Mutating an antibody Fv against a Klebsiella/Raoultella DUF1292 protein

The target is a DUF1292 domain-containing protein from the Klebsiella/Raoultella group: MVTQKLVETYMLVSDQQSRVKYEVFAGDEDLYALVTVFGDDPDVHIVGYDSLTLSDSEDIRSQIEEHFAATYP

The starting Fv, with VH and VL each numbered sequentially: VH: QVQLVQSGAEVKKPGASVKLSCKASGYKFTKHHINWVRQAPGQGLEWIGRIDPFIGYASYAQKFQGRATLTADESTSTAYMELSSLRSEDTAVYFCARWGNGNFHYYFAYWGQGTLVTVSS VL: DIQMTQSPSSLSASVGDRVTITCRASQSIGKNLNWYQQKPGKAPKLLIYAASSLQSGVPSRFSGSGSGTDFTLTISSLQPEDFATYYCQQQLGLTSTFGQGTKVEIK

Computed backbone of the complex, before any changes:
Amino acid sequence: MVTQKLVETYMLVSDQQSRVKYEVFAGDEDLYALVTVFGDDPDVHIVGYDSLTLSDSEDIRSQIEEHFAATYP
Amino acid sequence: QVQLVQSGAEVKKPGASVKLSCKASGYKFTKHHINWVRQAPGQGLEWIGRIDPFIGYASYAQKFQGRATLTADESTSTAYMELSSLRSEDTAVYFCARWGNGNFHYYFAYWGQGTLVTVSS
Amino acid sequence: DIQMTQSPSSLSASVGDRVTITCRASQSIGKNLNWYQQKPGKAPKLLIYAASSLQSGVPSRFSGSGSGTDFTLTISSLQPEDFATYYCQQQLGLTSTFGQGTKVEIK
Repeated sequence: MVTQKLVETYMLVSDQQSRVKYEVFAGDEDLYALVTVFGDDPDVHIVGYDSLTLSDSEDIRSQIEEHFAATYP
Repeated sequence: QVQLVQSGAEVKKPGASVKLSCKASGYKFTKHHINWVRQAPGQGLEWIGRIDPFIGYASYAQKFQGRATLTADESTSTAYMELSSLRSEDTAVYFCARWGNGNFHYYFAYWGQGTLVTVSS
Repeated sequence: DIQMTQSPSSLSASVGDRVTITCRASQSIGKNLNWYQQKPGKAPKLLIYAASSLQSGVPSRFSGSGSGTDFTLTISSLQPEDFATYYCQQQLGLTSTFGQGTKVEIK
């Protein structure tokens, strides 16, 4: 059984009020984020999920912020 | 080298369902999304949806929500697209496609050969 | 869904002409706009990604520009092999949309 360790969590809000959570996990040979996309309707809290492969040779926060800026304006 | 090999052509009657497959090779299947795009004869490209094989989550164009179902089987490196309640306007070539390896700039760099689905009475 | 509108739907041009195709998004998509070329019977081929980045192996006569809602693909000197249909595509968040396409015919 592969053990996945939560390393960091980011909650980001764009200028257009997109709200996205990134949960960064370190596995045996990979670094990835699980992505939760929130809606702006108070009765609909989650509108989707995604995953993101991260490079372990680059700064984690920089990668998350770059992905967020490119994907959720 | 990345390859996407799709299942063979299908002929269906209106009201039926079809399930198409896309077998990926040449990369780690769970690290990249699989997208589905169709093209009716003489018409433009139409994005259907995508599947994240790592978490099993799919997103759809609004037009296909409720009719299309995308799944993925990691053990066989195969993505599937099922379309229900078929109509003649669903006659099209259906492509699977994978993202390129750009830094967060998502584009379809690798395409399957396409599968013709014909829906006729 | 974000709507993508291409203009024109078709055009005829001569070898050597400068050809311009436009694409408009129904809301701002930043630079998340790709251009594809498709010839009959073939899968689409990526030309431009991120609005203006030329894909490896694509001739330099192709260029892209724009951000926000308005985007342009330019062929600086049309060649006989550029007879094809061109599509813009947006890719934001969890979904994507293609424009309806622009057919380029050689006179």

All structures and binding changes here are computed predictions, with nothing measured at the bench.

Design 1 combines VH p.Tyr57Phe, VH p.Asn103Arg and VL p.Leu92Glu, and is predicted to bind far worse than the starting Fv. VH Tyr57, in CDR-H2, lies against target Gly48 and Tyr49 and hydrogen bonds to the Val47 backbone, presumably through the hydroxyl that Phe lacks. VL Leu92 rests on target Thr71 and Pro73, an unpromising spot for a charge, while VH Asn103 only grazes target Glu66. No reliable complex emerges, and the blame cannot be divided.

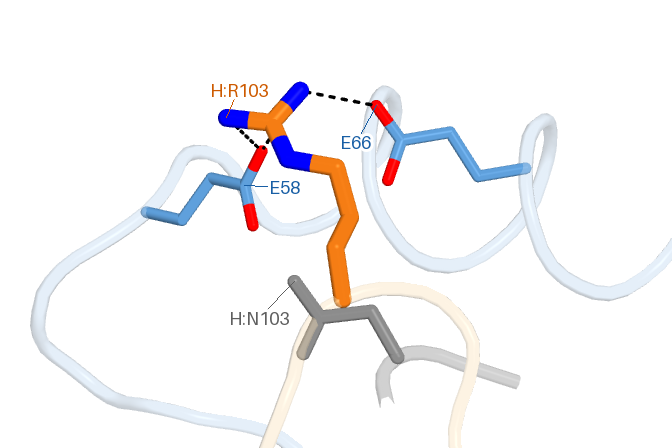
VH p.Asn103Arg near target Glu58 and Glu66, with the old side chain gray, the new one orange and target residues blue. These views use one predicted model apiece and draw its polar contacts as dashes; the text follows the consensus of the predictions, so the two can differ.

Design 2 carries VH p.Phe104Tyr, VH p.Tyr106Ser and VL p.Leu94Ala, which together are expected to hurt badly. In CDR-H3, Phe104 sits against target Leu52, Gln63, Glu66 and His67, and Tyr106 also leans on His67. VL Leu94, in CDR-L3, covers target Val37, Gly48 and Asp50. Shrinking two of these side chains may remove too much packing, though the new binding mode is too uncertain to check.

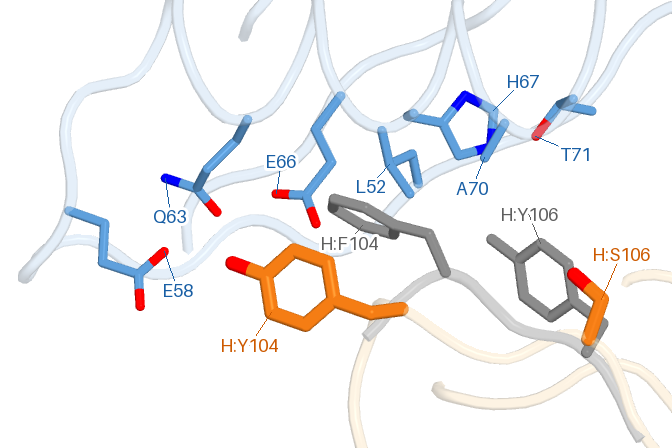
VH p.Phe104Tyr and p.Tyr106Ser laid onto the earlier pose, with target Leu52, Gln63, Glu66 and His67 among the residues drawn.

With VH p.His33Phe, VH p.Tyr57Phe and VL p.Asn32Gly, design 3 is predicted to bind much worse. All three original residues make hydrogen bonds: VH His33 to target Asp50, VH Tyr57 to the target's Val47 backbone, and VL Asn32 to its Ala70 backbone. None of the replacements has a polar side chain, which may be why no convincing placement is found.

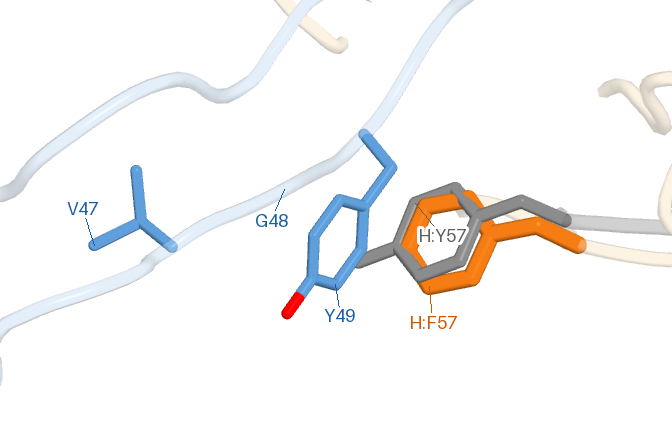
VH p.Tyr57Phe laid onto the earlier pose, beside target Val47, Gly48 and Tyr49.

Design 4 tries VH p.Tyr57Trp alone and is predicted to bind worse. Trp still lies against target Gly48 and Tyr49, but the bond to the Val47 backbone disappears, and VL Leu94 loses contact with target Asp50. A larger ring apparently preserves the local packing without replacing Tyr's well-placed hydroxyl.

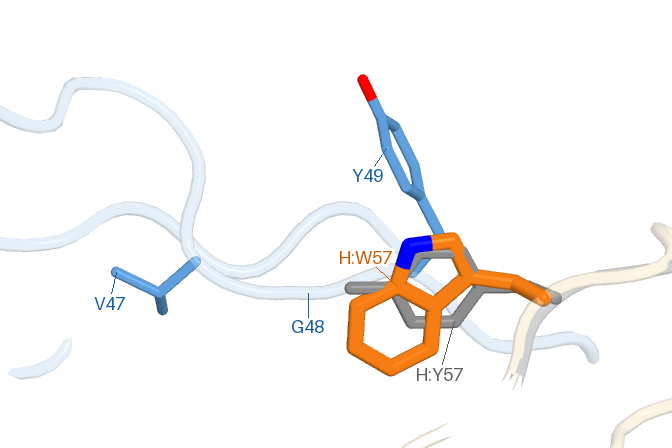
VH p.Tyr57Trp with target Val47, Gly48 and Tyr49.

Design 5 brings together VH p.Phe104Arg, VL p.Gly93His and VL p.Leu94Phe, and the set is expected to hurt severely. VL Gly93 makes a backbone-to-backbone hydrogen bond with target Thr71, and a side chain there could disturb that close approach. VL Phe94 adds bulk where Leu meets target Val37, and VH Arg104 puts a charge where a ring meets target Leu52. These remain guesses, since the variant has no dependable pose.

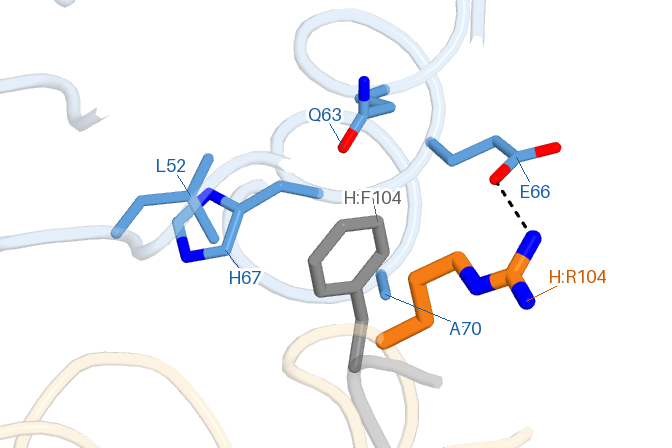
VH p.Phe104Arg with target Leu52, Gln63, Glu66, His67 and Ala70.

Design 6, with VH p.Arg50His, VH p.Phe104Arg and VL p.Leu94Asn, is predicted to bind far worse. VH Arg50 forms a salt bridge with target Asp50, which the shorter, mostly neutral His is unlikely to reproduce. The other two mutations make hydrophobic contact residues polar. Any of these could explain why the complex is not modelled with confidence.

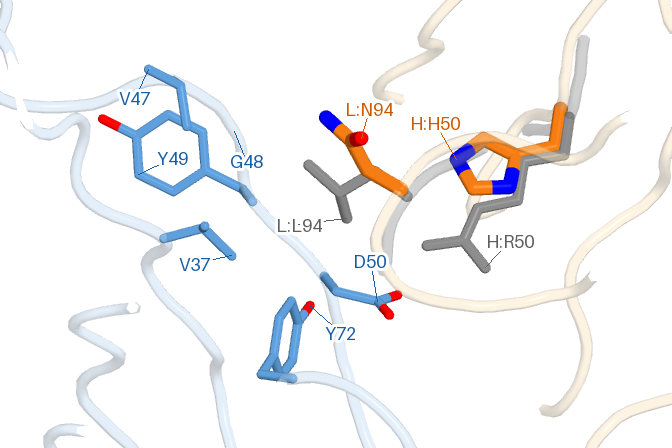
VL p.Leu94Asn and VH p.Arg50His laid onto the earlier pose, near target Val37, Val47 to Asp50, and Tyr72.

The single mutation in design 7, VH p.Tyr57Ile, is expected to hurt greatly, leaving no credible pose. Ile offers neither a hydroxyl for the target's Val47 backbone nor a flat ring for Gly48 and Tyr49. Its larger penalty compared with Trp suggests that aromatic shape matters as well as the hydrogen bond.

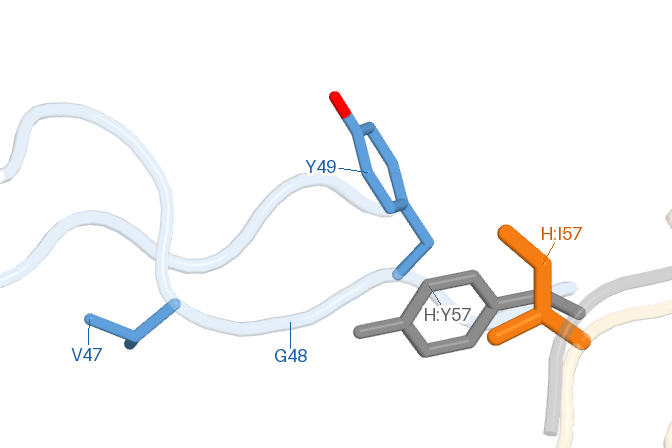
VH p.Tyr57Ile beside target Val47, Gly48 and Tyr49.

Design 8 makes VH p.Asp52Glu, VH p.Phe54Leu and VL p.Gly93Asn, and is predicted to bind much worse. VH Asp52 hydrogen bonds to both the side chain and backbone of target Ser51, despite sitting near the like-charged Asp50, and an extra methylene could upset that geometry. VH Phe54 lies on target Tyr32 and Leu34, and VL Gly93 again acquires a side chain next to target Thr71. With the docking unresolved, no single cause stands out.

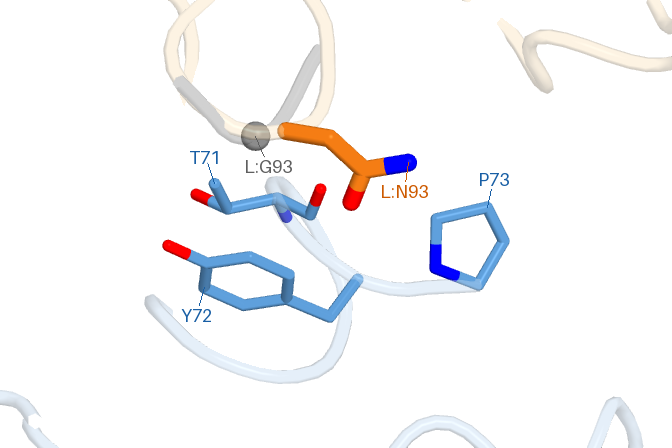
VL p.Gly93Asn laid onto the earlier pose, by target Thr71, Tyr72 and Pro73.

In design 9, VH p.Ile55Met on its own is expected to hurt badly. Ile55 of CDR-H2 nestles against target Tyr49 and Asp50, whereas the Met variant gives no trustworthy complex. Both are hydrophobic, so the compact, branched shape of Ile may be what this spot needs.

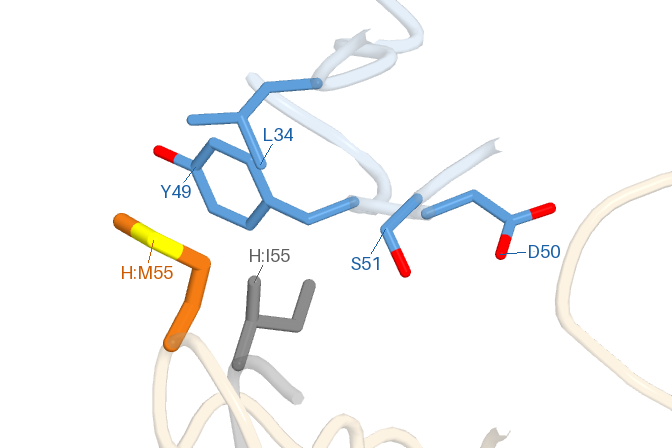
VH p.Ile55Met with target Leu34, Tyr49, Asp50 and Ser51.

Design 10 joins VH p.Lys31Asp, VH p.Ile55Leu and VL p.Asn32Lys, and is predicted to bind far worse, again without a settled pose. VH Lys31 only brushes target Asp30 and Thr53, but reversing its charge could cause repulsion from Asp30. Leu moves the branch point of VH residue 55, and VL Lys32 may not keep the bond to the target's Ala70 backbone. The three effects cannot be separated.

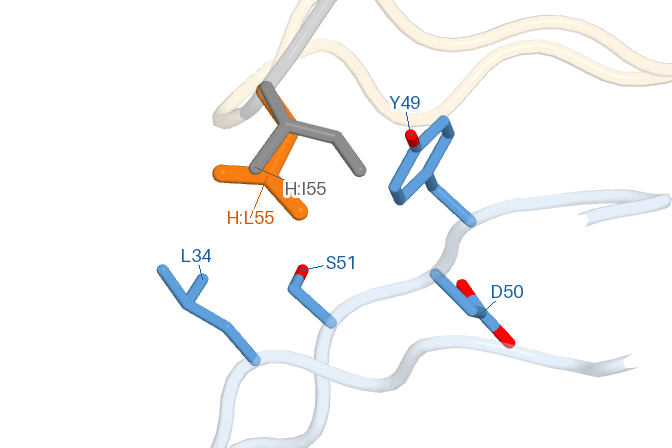
VH p.Ile55Leu laid onto the earlier pose, with target Leu34, Tyr49, Asp50 and Ser51.

Design 11 has only VH p.Tyr106Arg and is predicted to bind worse. Where Tyr leans on target His67, Arg hydrogen bonds to His67 and Thr71 and presses against Thr71. VH Asn103 also gains contact with target Leu52 and a bond to the Thr53 backbone. However, VL Leu92 comes off target Thr71 and VL Leu94 off Val37, so the new bonds may come at the expense of CDR-L3's fit.

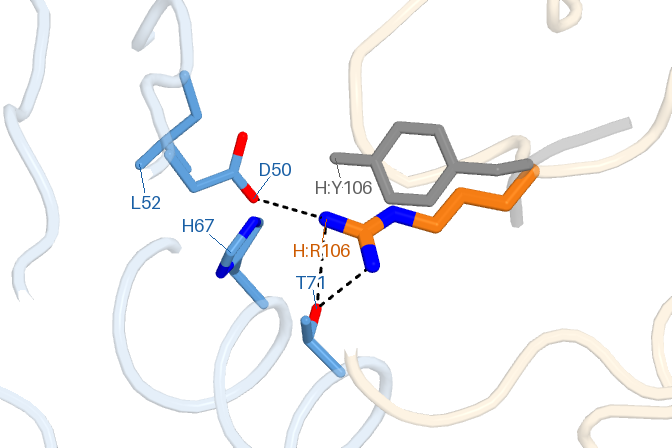
VH p.Tyr106Arg with target Asp50, Leu52, His67 and Thr71.

Design 12, VH p.Tyr106Leu, leaves predicted binding about the same and is not kept. The Fv adopts a different pose, with Leu against target Phe38 and Ile46 instead of His67. The tie therefore does not show that Leu can do Tyr's job in the original arrangement.

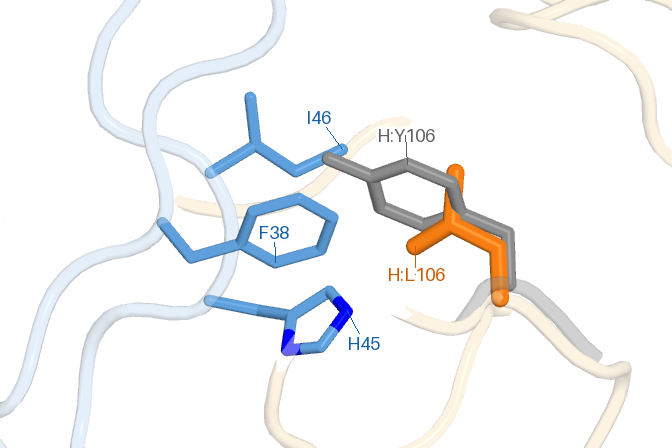
VH p.Tyr106Leu with the old binder laid onto the new pose, near target Phe38, His45 and Ile46.

Design 13 introduces VL p.Leu92Val, which is expected to help, and it replaces the starting Fv as the running best. Val keeps Leu's contact with target Pro73 but gives up Thr71, and the backbone of VL Ser28 gains a hydrogen bond to target Gln16. The smaller side chain plausibly lets the VL loops settle more comfortably.

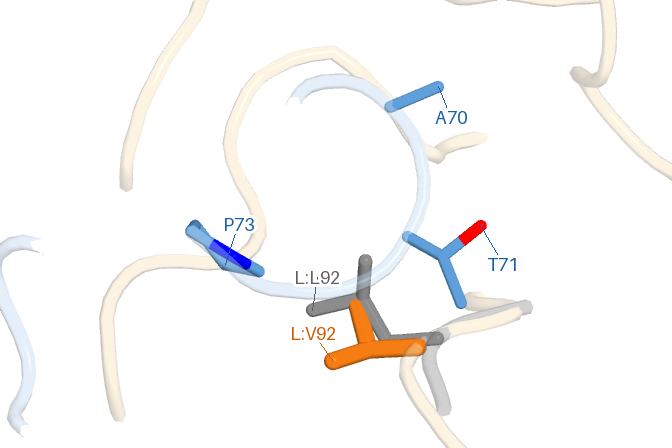
VL p.Leu92Val with target Ala70, Thr71 and Pro73.

Adding VH p.His33Lys gives design 14, which is predicted to bind better and becomes the running best. The hydrogen bond from this CDR-H1 position to target Asp50 becomes a salt bridge, and Lys also bonds to the target's Ser51 backbone. Its reach and positive charge seem well suited to a spot where target Asp50 and VH Asp52 lie close together.

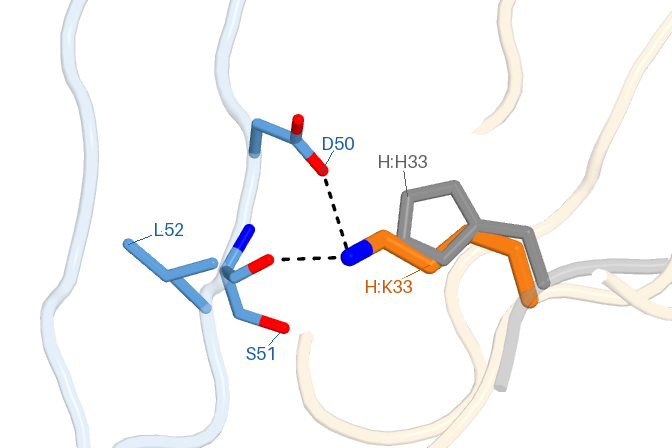
VH p.His33Lys with target Asp50, Ser51 and Leu52.

Design 15 adds VH p.Asn101Leu, VH p.His105Tyr and VL p.Ile29Val; the trio is expected to help and is carried forward. Neither CDR-H3 position touches the target consistently before or after, and VL residue 29 only skims target Pro73 either way. A hydrogen bond from VH Tyr106 to target His67 in the previous running best is actually lost. The contacts do not explain the gain, and no one mutation can claim it.

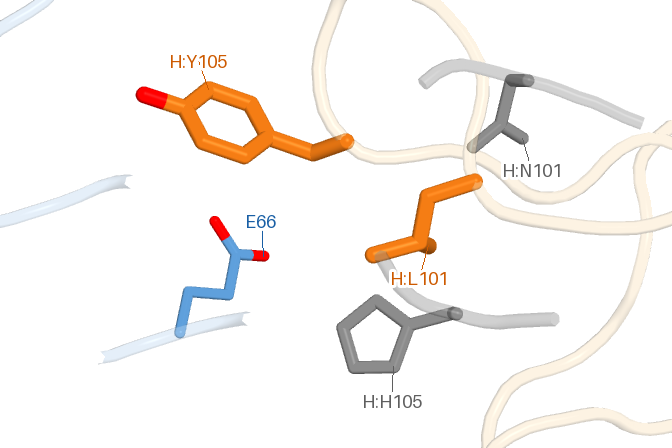
VH p.His105Tyr and p.Asn101Leu with the old binder laid onto the new pose, near target Glu66.

Design 16 applies VL p.Asn32Ser and is predicted to bind about as well as the running best, which stays. Asn in CDR-L1 bonds to the target's Ala70 backbone, while the shorter Ser hardly reaches that residue. The bond appears dispensable in this background.

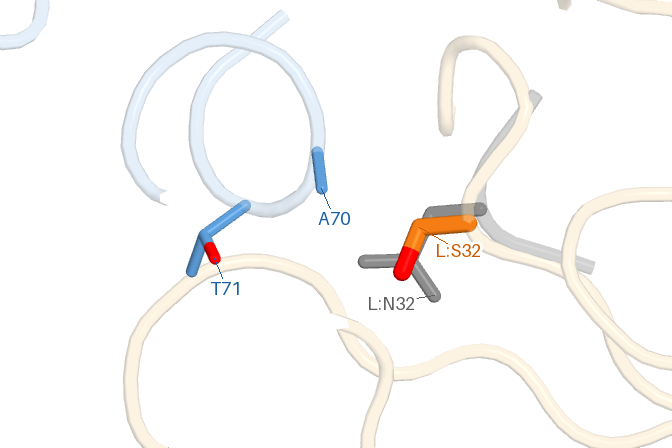
VL p.Asn32Ser beside target Ala70 and Thr71.

Design 17, with VH p.Thr30Ile, VH p.Trp99Met and VH p.Gly100Ser, is expected to make little difference and is not adopted. None of these positions has a steady target contact in either version. Elsewhere in VH, Phe104 gains contact with target His67, Tyr105 with Ala70, and Tyr106 bonds to His67, while Lys31 leaves target Thr53 and Phe54 leaves Leu34. These shifts may simply cancel.

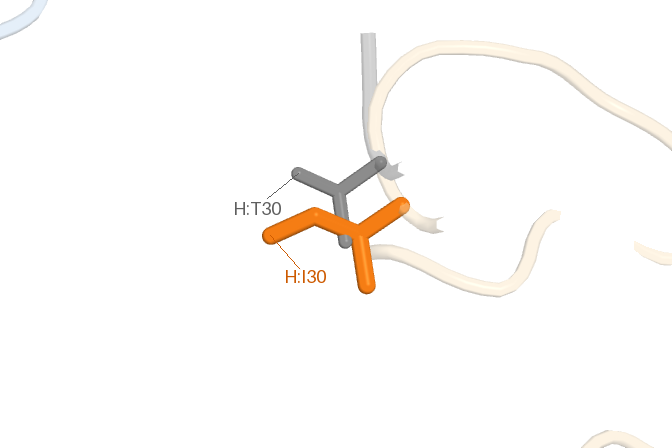
VH p.Thr30Ile, with no target residue close enough to draw.

The best overall is design 15, which has a confidently modelled interface and is predicted to bind far better than the starting Fv. It carries VH p.His33Lys, p.Asn101Leu and p.His105Tyr, plus VL p.Ile29Val and p.Leu92Val: VH: QVQLVQSGAEVKKPGASVKLSCKASGYKFTKHKINWVRQAPGQGLEWIGRIDPFIGYASYAQKFQGRATLTADESTSTAYMELSSLRSEDTAVYFCARWGLGNFYYYFAYWGQGTLVTVSS VL: DIQMTQSPSSLSASVGDRVTITCRASQSVGKNLNWYQQKPGKAPKLLIYAASSLQSGVPSRFSGSGSGTDFTLTISSLQPEDFATYYCQQQVGLTSTFGQGTKVEIK

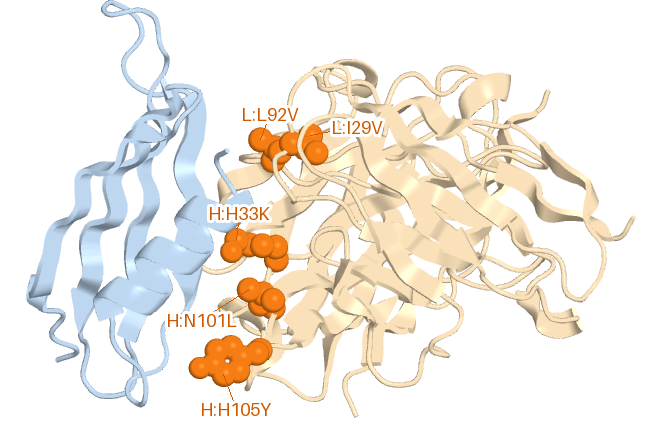
The whole final complex, with the target pale blue, the binder pale orange and side chains that differ from the start as orange spheres.

The predictions favor a binder built around the target strand from Val47 to Ser51. Target Asp50 is best met by long cationic side chains, VH Lys33 and Arg50, with VH Asp52 bonding to target Ser51. Along that strand, they favor Tyr at VH 57 for its ring and backbone hydrogen bond, and Ile at VH 55. VH Phe54 covers target Tyr32 and Leu34, and VL Leu94 covers target Val37 and Gly48. At the target's C-terminal end, they favor a small hydrophobe at VL 92 against Pro73, with VL Gly93 bonding to the Thr71 backbone; VL 32 tolerates Asn or Ser. The case for VH 50, 52 and 54 and VL 93 and 94 is less direct, since they are only mutated in groups.

The changes to avoid, by these predictions, are Trp or Ile at VH 57, Met at VH 55, Arg at VH 106, and altering several direct contact residues at once.